Scientist: This site on dihydrofolate reductase mixes aromatic and greasy side chains with acidic ones and small polar loop residues. How does a helical minibinder cover the oily parts while accommodating the charges?

The target is MAKVIAGATVSLDGYCQDANGSSAALYADFEELTGSGYMQRVADETGAVLMGRRTFDGAEDPDDYADSYEFQAPIFVVTHRPPTVEPKRNERLWITFVPDVEDAVRQAVAAAGDRGVTFVGGADLFRQLLAGGLVDELAVDVMPVLLGGGVRLFDDGTAATLEKISVEEVGVRTCLRYRVVPATT

The starting binder is SEEQEKVVEELRKELREAFGKKDKKKIIEISKSYKKKAKKAGMSHEEALKQFAKFLFENLKKIMEKDKNFEHWIYFTRYLIREFLKSND

In silico complex, binder last:
């Protein structure tokens, strides 16, 4: 069964956006990251993509996903309000809008086959997935910056035991991979 | 060479304009046209990619400074680099 891998980029002090709502400081290394093999490995391991509606809306034209999205795989968008015009699809990428989080995860896992489900954002859905025990692995990239405020990736009520899978250095960022230990009695 | 310099300068101008309009379809067209023109002008694939990446990153940086929704532009840039690396028939 495919694993759900929740990815995020954060400051050293745990913020995914600064006080102005910007994540720009977390991508100061975009040239080095693009030139590395790291993002290609993420794309190769991705059998399906899971995202929230705000992340979906970040693409100004929804047809851009089929035309040029880096993860050419089925996409599942959690929302009760699907768009009125169906986004473009191709042989590898189609977009499914699913109102229920658990149903979206189930469909994404089924679509992923022997590869993983890559969760790409946003923070509210991330917290729902984690609280629901629907995240198998965390893939957190730490940028060497202190934002001192803004939007935290992890907020109140987020508690879990983690087992280290790997630590990789990709330029200036520290790429952490952890297994989320299931809550058991 | 002078012909290579003209191809690179054309690329710079076309990308700047298309990024300014946020026209991803046009940027894709520019990429494909440049790849062909650079080859015809005698540029190595490696040198052509270097100039392409340079101008992509310059324009992406401007977007990141002004637009909160820049992350999809980072993803788009990675897509363009991958497409450029594919063999050119």
């Amino acid at each position: 069964m495919a694993k759900v891998i929740a990815g995020a980029t954060v400051s050293l002090d745990g913020y995914c956006q600064d006080a102005n709502g910007s994540s720009a400081a977390l991508y100061a290394d975009f040239e080095e990251l693009t030139g590395s093999g790291y993002m290609q490995r993420v794309a190769d391991e991705t059998g399906a993509v899971l995202m929230g509606r705000r992340t979906f809306d970040g693409a100004e034209d929804p047809d851009d996903y089929a035309d040029s999205y880096e993860f050419q795989a089925p996409i599942f968008v959690v929302t009760h309000r699907p768009p009125t015009v169906e986004p473009k699809r191709n042989e590898r990428l189609w977009i499914t809008f699913v109102p229920d989080v658990e149903d979206a995860v189930r469909q994404a896992v089924a679509a992923a086959g022997d590869r993983g489900v890559t969760f790409v954002g946003g923070a509210d859905l991330f917290r729902q997935l984690l609280a629901g025990g629907l995240v198998d692995e965390l893939a957190v990239d730490v940028m060497p910056v202190l934002l001192g405020g803004g939007v935290r990736l992890f907020d109140d009520g987020t508690a879990a035991t983690l087992e280290k899978i790997s630590v990789e250095e990709v330029g200036v960022r520290t790429c952490l991979r952890y297994r989320v230990v299931p809550a058991t009695t | 060479s002078e012909e290579q310099e003209k191809v690179v300068e054309e690329l710079r101008k076309e990308l700047r304009e298309a990024f300014g309009k946020k026209d991803k379809k046009k940027i894709i067209e520019i990429s494909k046209s440049y790849k062909k023109k650079a080859k015809k002008a005698g540029m190595s694939h490696e040198e052509a990619l270097k100039q392409f990446a340079k101008f992509l990153f310059e324009n992406l940086k401007k977007i990141m400074e002004k637009d909160k929704n820049f992350e999809h532009w980072i993803y788009f840039t990675r897509y363009l680099i991958r497409e450029f690396l594919k063999s050119n028939d």

Colleague: Mainly with its third and fourth helices, which face the target's Tyr27 and Phe30 and the stretch from Asp67 to Glu70. All structures and outcomes here are computed predictions, with nothing measured in a lab.

Scientist: What does the first trial, Y75R/T77L in helix 4, do?

Colleague: Predicted affinity rises. Arg75 stays against the target's Tyr69 and Glu70, as tyrosine did, but adds a salt bridge to Glu70 and reaches Phe71. Leu77 meets the target's Phe30, where threonine had no steady contact. Both make chemical sense, but they arrive together and the pose shifts, so neither gets sole credit. Both carry forward.

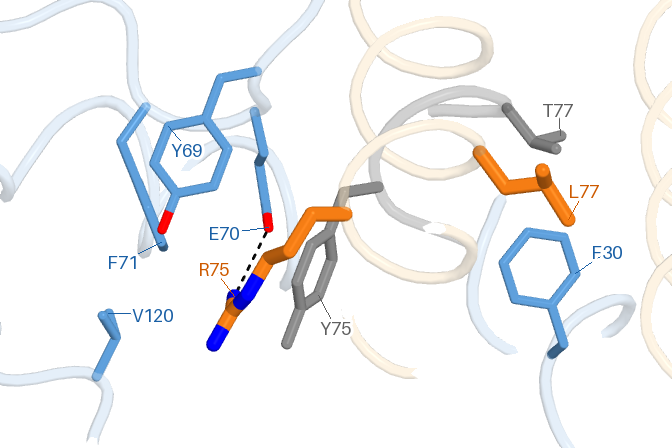
Y75R/T77L near target Phe30, Tyr69, Glu70 and Phe71, with old side chains gray, new ones orange and target residues blue. Dashes in these pictures mark polar contacts in a single prediction; the text counts only contacts that most of the models share.

Scientist: And R78M, on the same helix?

Colleague: Predicted affinity holds steady. Arg78 lies against the target's Met39 and Glu70, close to the like charge of Arg173. Methionine removes that charge and adds contact with Phe30 and Thr34, yet this brings no evident benefit, so arginine stays.

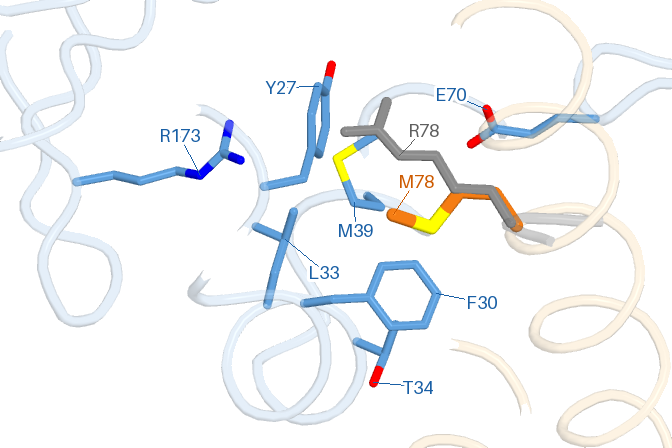
R78M with target Phe30, Thr34, Met39, Glu70 and Arg173.

Scientist: What about L56I in helix 3?

Colleague: There is little change in predicted affinity. Leucine only grazes the target's Phe30 and isoleucine sits more firmly against it, but the binder's Phe57 loses Tyr27, perhaps offsetting that. Leucine remains.

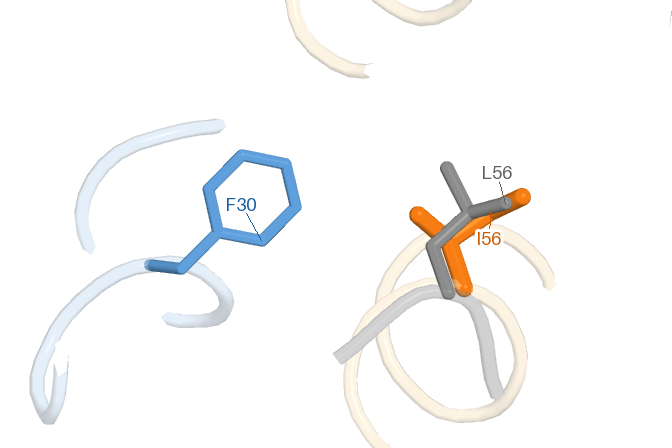
L56I beside target Phe30.

Scientist: How does R78F fare?

Colleague: It raises predicted affinity and joins the best design so far. Phenylalanine keeps arginine's contacts with the target's Met39 and Glu70 and extends to Tyr27, Phe30, Leu33 and Thr34. Methionine also removed the charge, without a gain, so the likelier explanation is that a broad ring fills this hydrophobic patch, reaching Tyr27 and Leu33 where methionine does not.

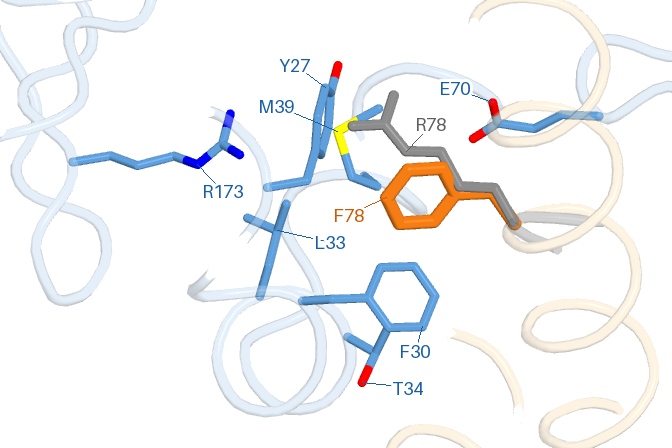
R78F among target Tyr27, Phe30, Leu33, Thr34, Met39 and Glu70.

Scientist: What happens with N69S, in the loop before helix 4?

Colleague: Predicted affinity is about the same. Asn69 hydrogen-bonds to the backbone of the target's Gly58, while the shorter serine merely brushes that residue. The bond seems dispensable, though asparagine is kept.

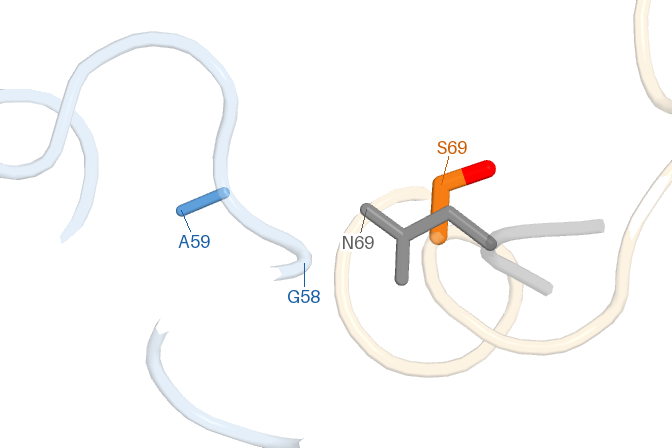
N69S near target Gly58 and Ala59.

Scientist: And F57V in helix 3?

Colleague: Predicted affinity falls sharply, so the mutation is dropped. Phe57 spans the target's Tyr27, Ala28 and Phe30, whereas valine reaches only Phe30 and Glu31. The binder's Phe78 loses Tyr27 too. A small branched side chain probably cannot cover this surface, hydrophobic though it is.

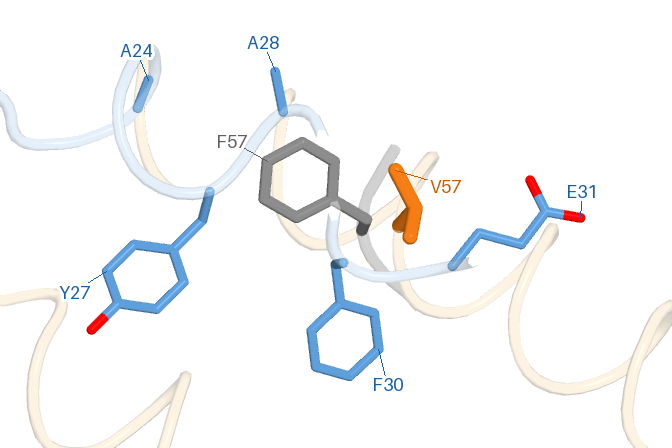
F57V with target Tyr27, Ala28, Phe30 and Glu31.

Scientist: What comes of L77F/R82Y, both in helix 4?

Colleague: A large fall in predicted affinity, and neither is kept. Phe77 touches the target's Phe30, as leucine did. Arg82 had a salt bridge to Asp44, a hydrogen bond to the Gln40 backbone and contact with Ala43, while tyrosine just rests against Gln40. Either the lost polar contacts or the added bulk could be responsible, and this trial cannot separate them.

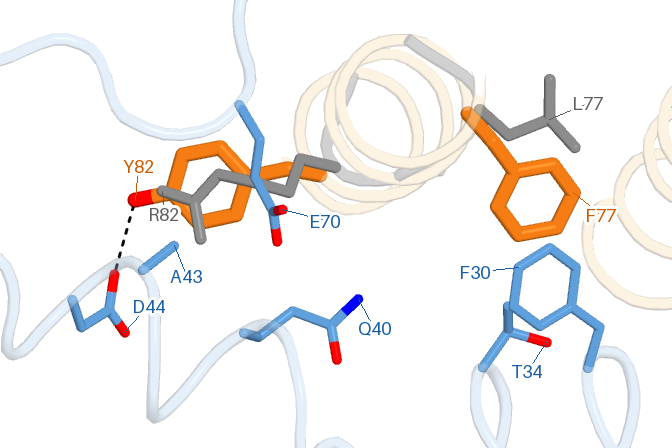
L77F/R82Y with target Phe30, Gln40, Ala43 and Asp44.

Scientist: What does F57W do?

Colleague: It leaves predicted affinity essentially unchanged. Tryptophan covers the target's Tyr27, Ala28 and Phe30, like phenylalanine, and adds Ala24. Set beside valine, this suggests that a large ring matters but further size adds little. Phe57 stays.

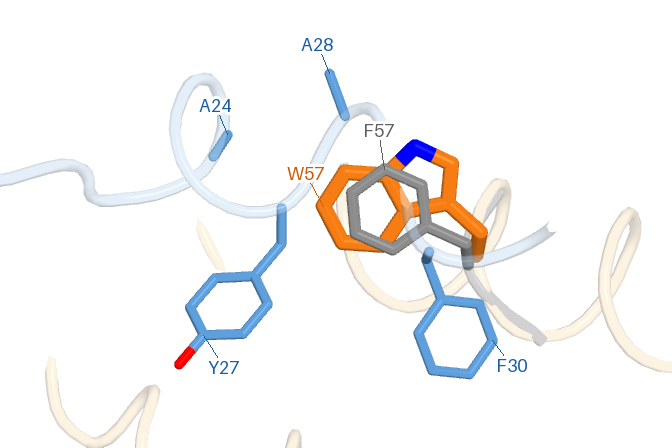
F57W against target Ala24, Tyr27, Ala28 and Phe30.

Scientist: And L77Y/F78L?

Colleague: Predicted affinity falls, and the pair is set aside. Tyr77 retains the target's Phe30 and adds Thr34, but Leu78 gives up Tyr27, Phe30 and Leu33. That fits the idea that position 78 needs a ring, although the tyrosine may share the blame.

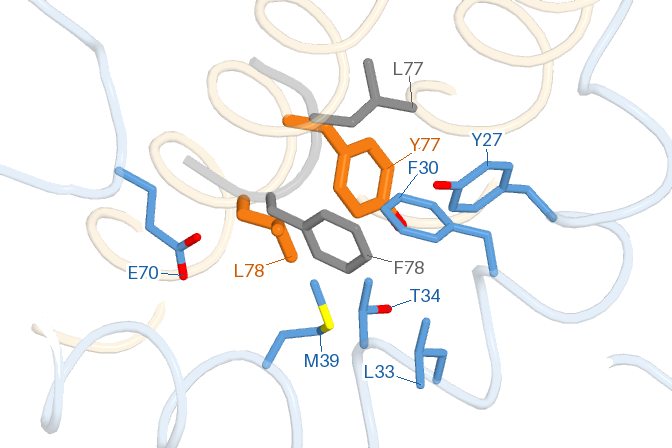
L77Y/F78L with target Tyr27, Phe30, Leu33, Thr34 and Met39.

Scientist: How about F70H, in the loop before helix 4?

Colleague: Here predicted affinity rises, and His70 carries forward. Phenylalanine lay against the target's Ser23 and Tyr27. Histidine leaves Tyr27, settles against Ser22 and hydrogen-bonds to Ser23. A polar ring plausibly suits this serine-bearing loop, though contacts also shift elsewhere, with the binder's Leu56 gaining Phe30 and Lys61 gaining Ala24.

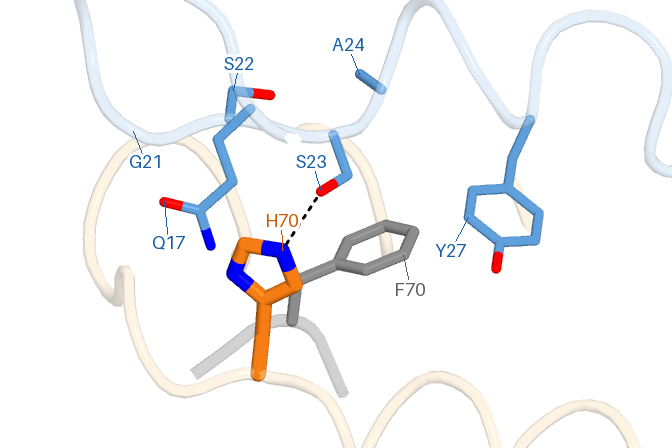
F70H near target Ser22, Ser23 and Tyr27.

Scientist: What about F57W/R82L?

Colleague: Predicted affinity hardly moves, so neither is adopted. Trp57 touches the same target residues as phenylalanine. Leu82 trades arginine's salt bridge with Asp44 for nonpolar contact with Met39 and Gln40. The bridge therefore looks replaceable, and its loss alone may not explain L77F/R82Y.

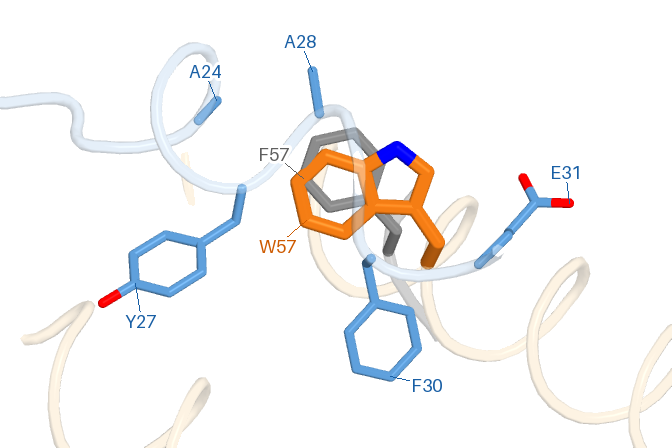
F57W, from the F57W/R82L pair, with target Tyr27, Ala28 and Phe30.

Scientist: And A53D in helix 3?

Colleague: Predicted affinity falls. Aspartate keeps alanine's contacts with the target's Phe30 and Glu31 and even adds a hydrogen bond to Thr34. But it puts a negative charge beside a glutamate and an aromatic ring, which probably costs more than the bond returns. The binder's Lys50 also loses Glu31. Alanine is retained.

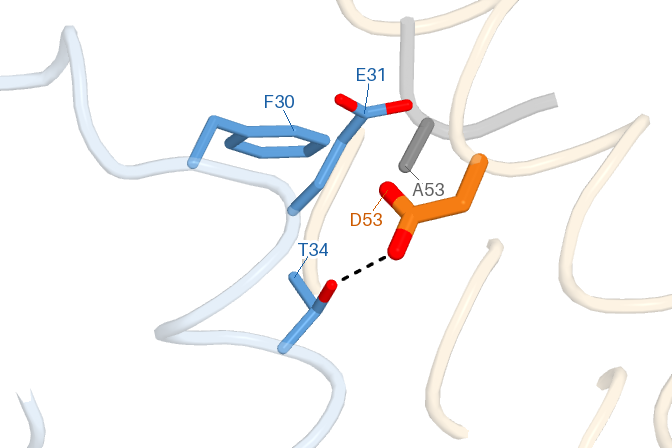
A53D beside target Phe30, Glu31 and Thr34.

Scientist: How does E5K/F57W turn out?

Colleague: The pair lowers predicted affinity and is not kept. Position 5, in helix 1, has no steady target contact with either side chain, and Trp57 keeps phenylalanine's partners while adding Ala24. Some contacts shift elsewhere, but none clearly explains the fall. Tryptophan's earlier neutral showings make Lys5 a suspect, but it is never tested alone.

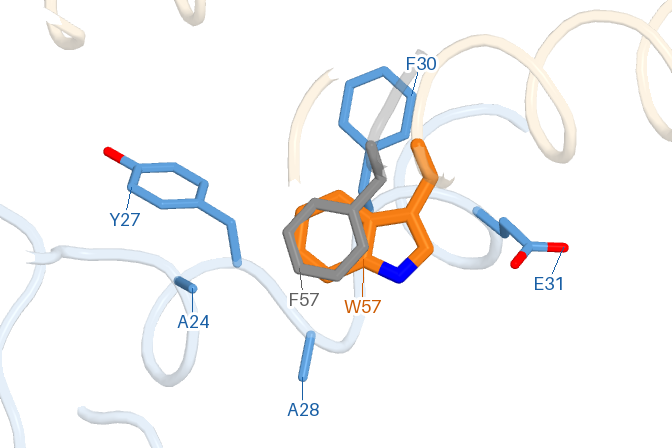
F57W, from the E5K/F57W pair, with target Ala24, Tyr27, Ala28 and Phe30.

Scientist: What does K54R do in helix 3?

Colleague: Predicted affinity stays level. Lysine has no lasting contact with the target, and arginine only skims Glu31, apparently too lightly to matter. Lysine stays.

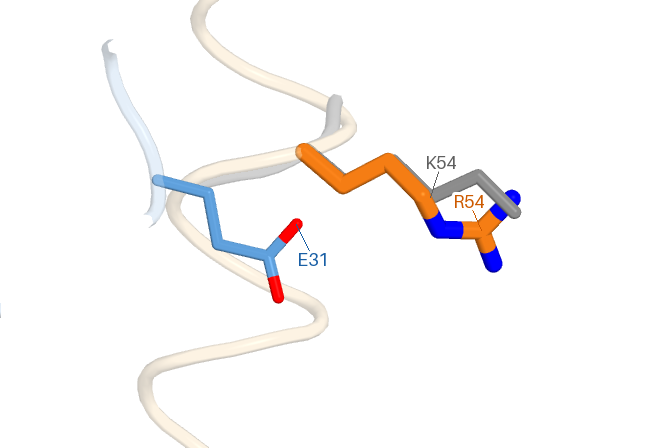
K54R near target Glu31.

Scientist: And Q4H in helix 1?

Colleague: It makes no real difference to predicted affinity. Neither glutamine nor histidine engages the target from there, and Gln4 remains.

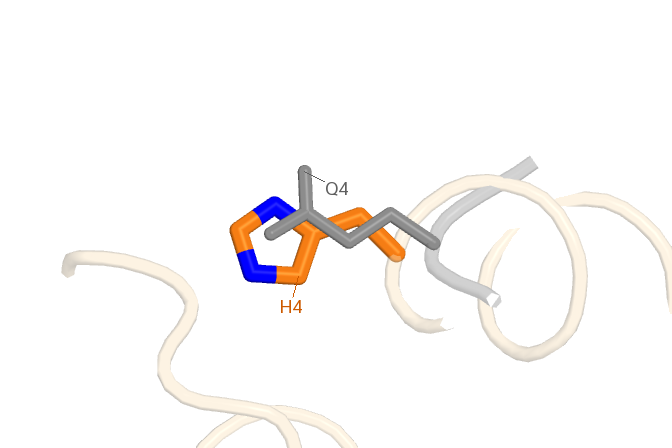
Q4H, with no target residue close enough to be drawn.

Scientist: What about E71M, at the start of helix 4?

Colleague: Predicted affinity falls, so glutamate is kept. Glu71 hydrogen-bonds to the target's Tyr69 and lies against Val120. Methionine loses both and only glances off Tyr27. It cannot replace the carboxylate as a hydrogen-bond acceptor, which likely contributes to the fall.

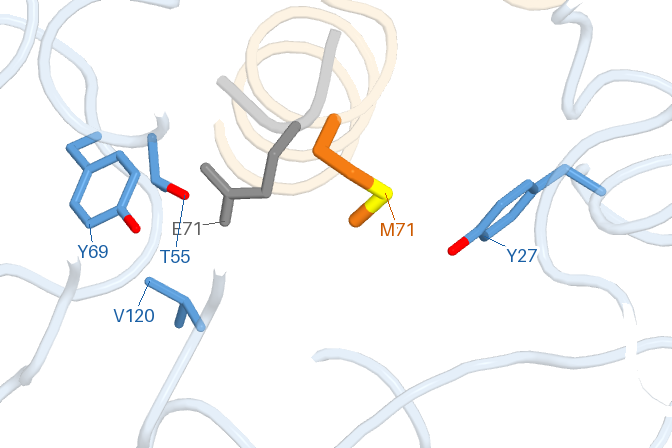
E71M with target Tyr27, Tyr69 and Val120.

Scientist: Which design is best overall?

Colleague: The one carrying F70H/Y75R/T77L/R78F. Its predicted affinity is far above the starting binder's, and its interface is modelled with confidence.

Its sequence is SEEQEKVVEELRKELREAFGKKDKKKIIEISKSYKKKAKKAGMSHEEALKQFAKFLFENLKKIMEKDKNHEHWIRFLFYLIREFLKSND

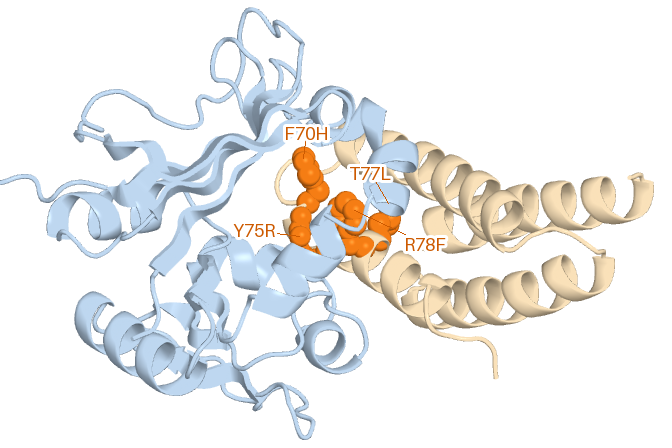
The final complex, with the target pale blue, the binder pale orange and side chains that differ from the start as orange spheres.

Scientist: So what does this target want from a binder?

Colleague: The predictions favor aromatic rings at binder positions 57 and 78, covering the target's Tyr27 and Phe30. Phenylalanine serves at both, and tryptophan is tolerated at 57. Around that core, they favor histidine at 70 by Ser22 and Ser23, and glutamate at 71 to bond with Tyr69. Arg75 by Glu70 and Leu77 by Phe30 are supported as a pair.

They argue against shrinking the core rings, placing an acid at 53 beside Glu31, or swapping Glu71 for methionine. Aromatics at 77 appear only in unfavorable pairs, so they warrant caution. The mutations tried singly at 4, 54, 56 and 69 change little, a reminder that gaining or losing a contact need not move predicted affinity.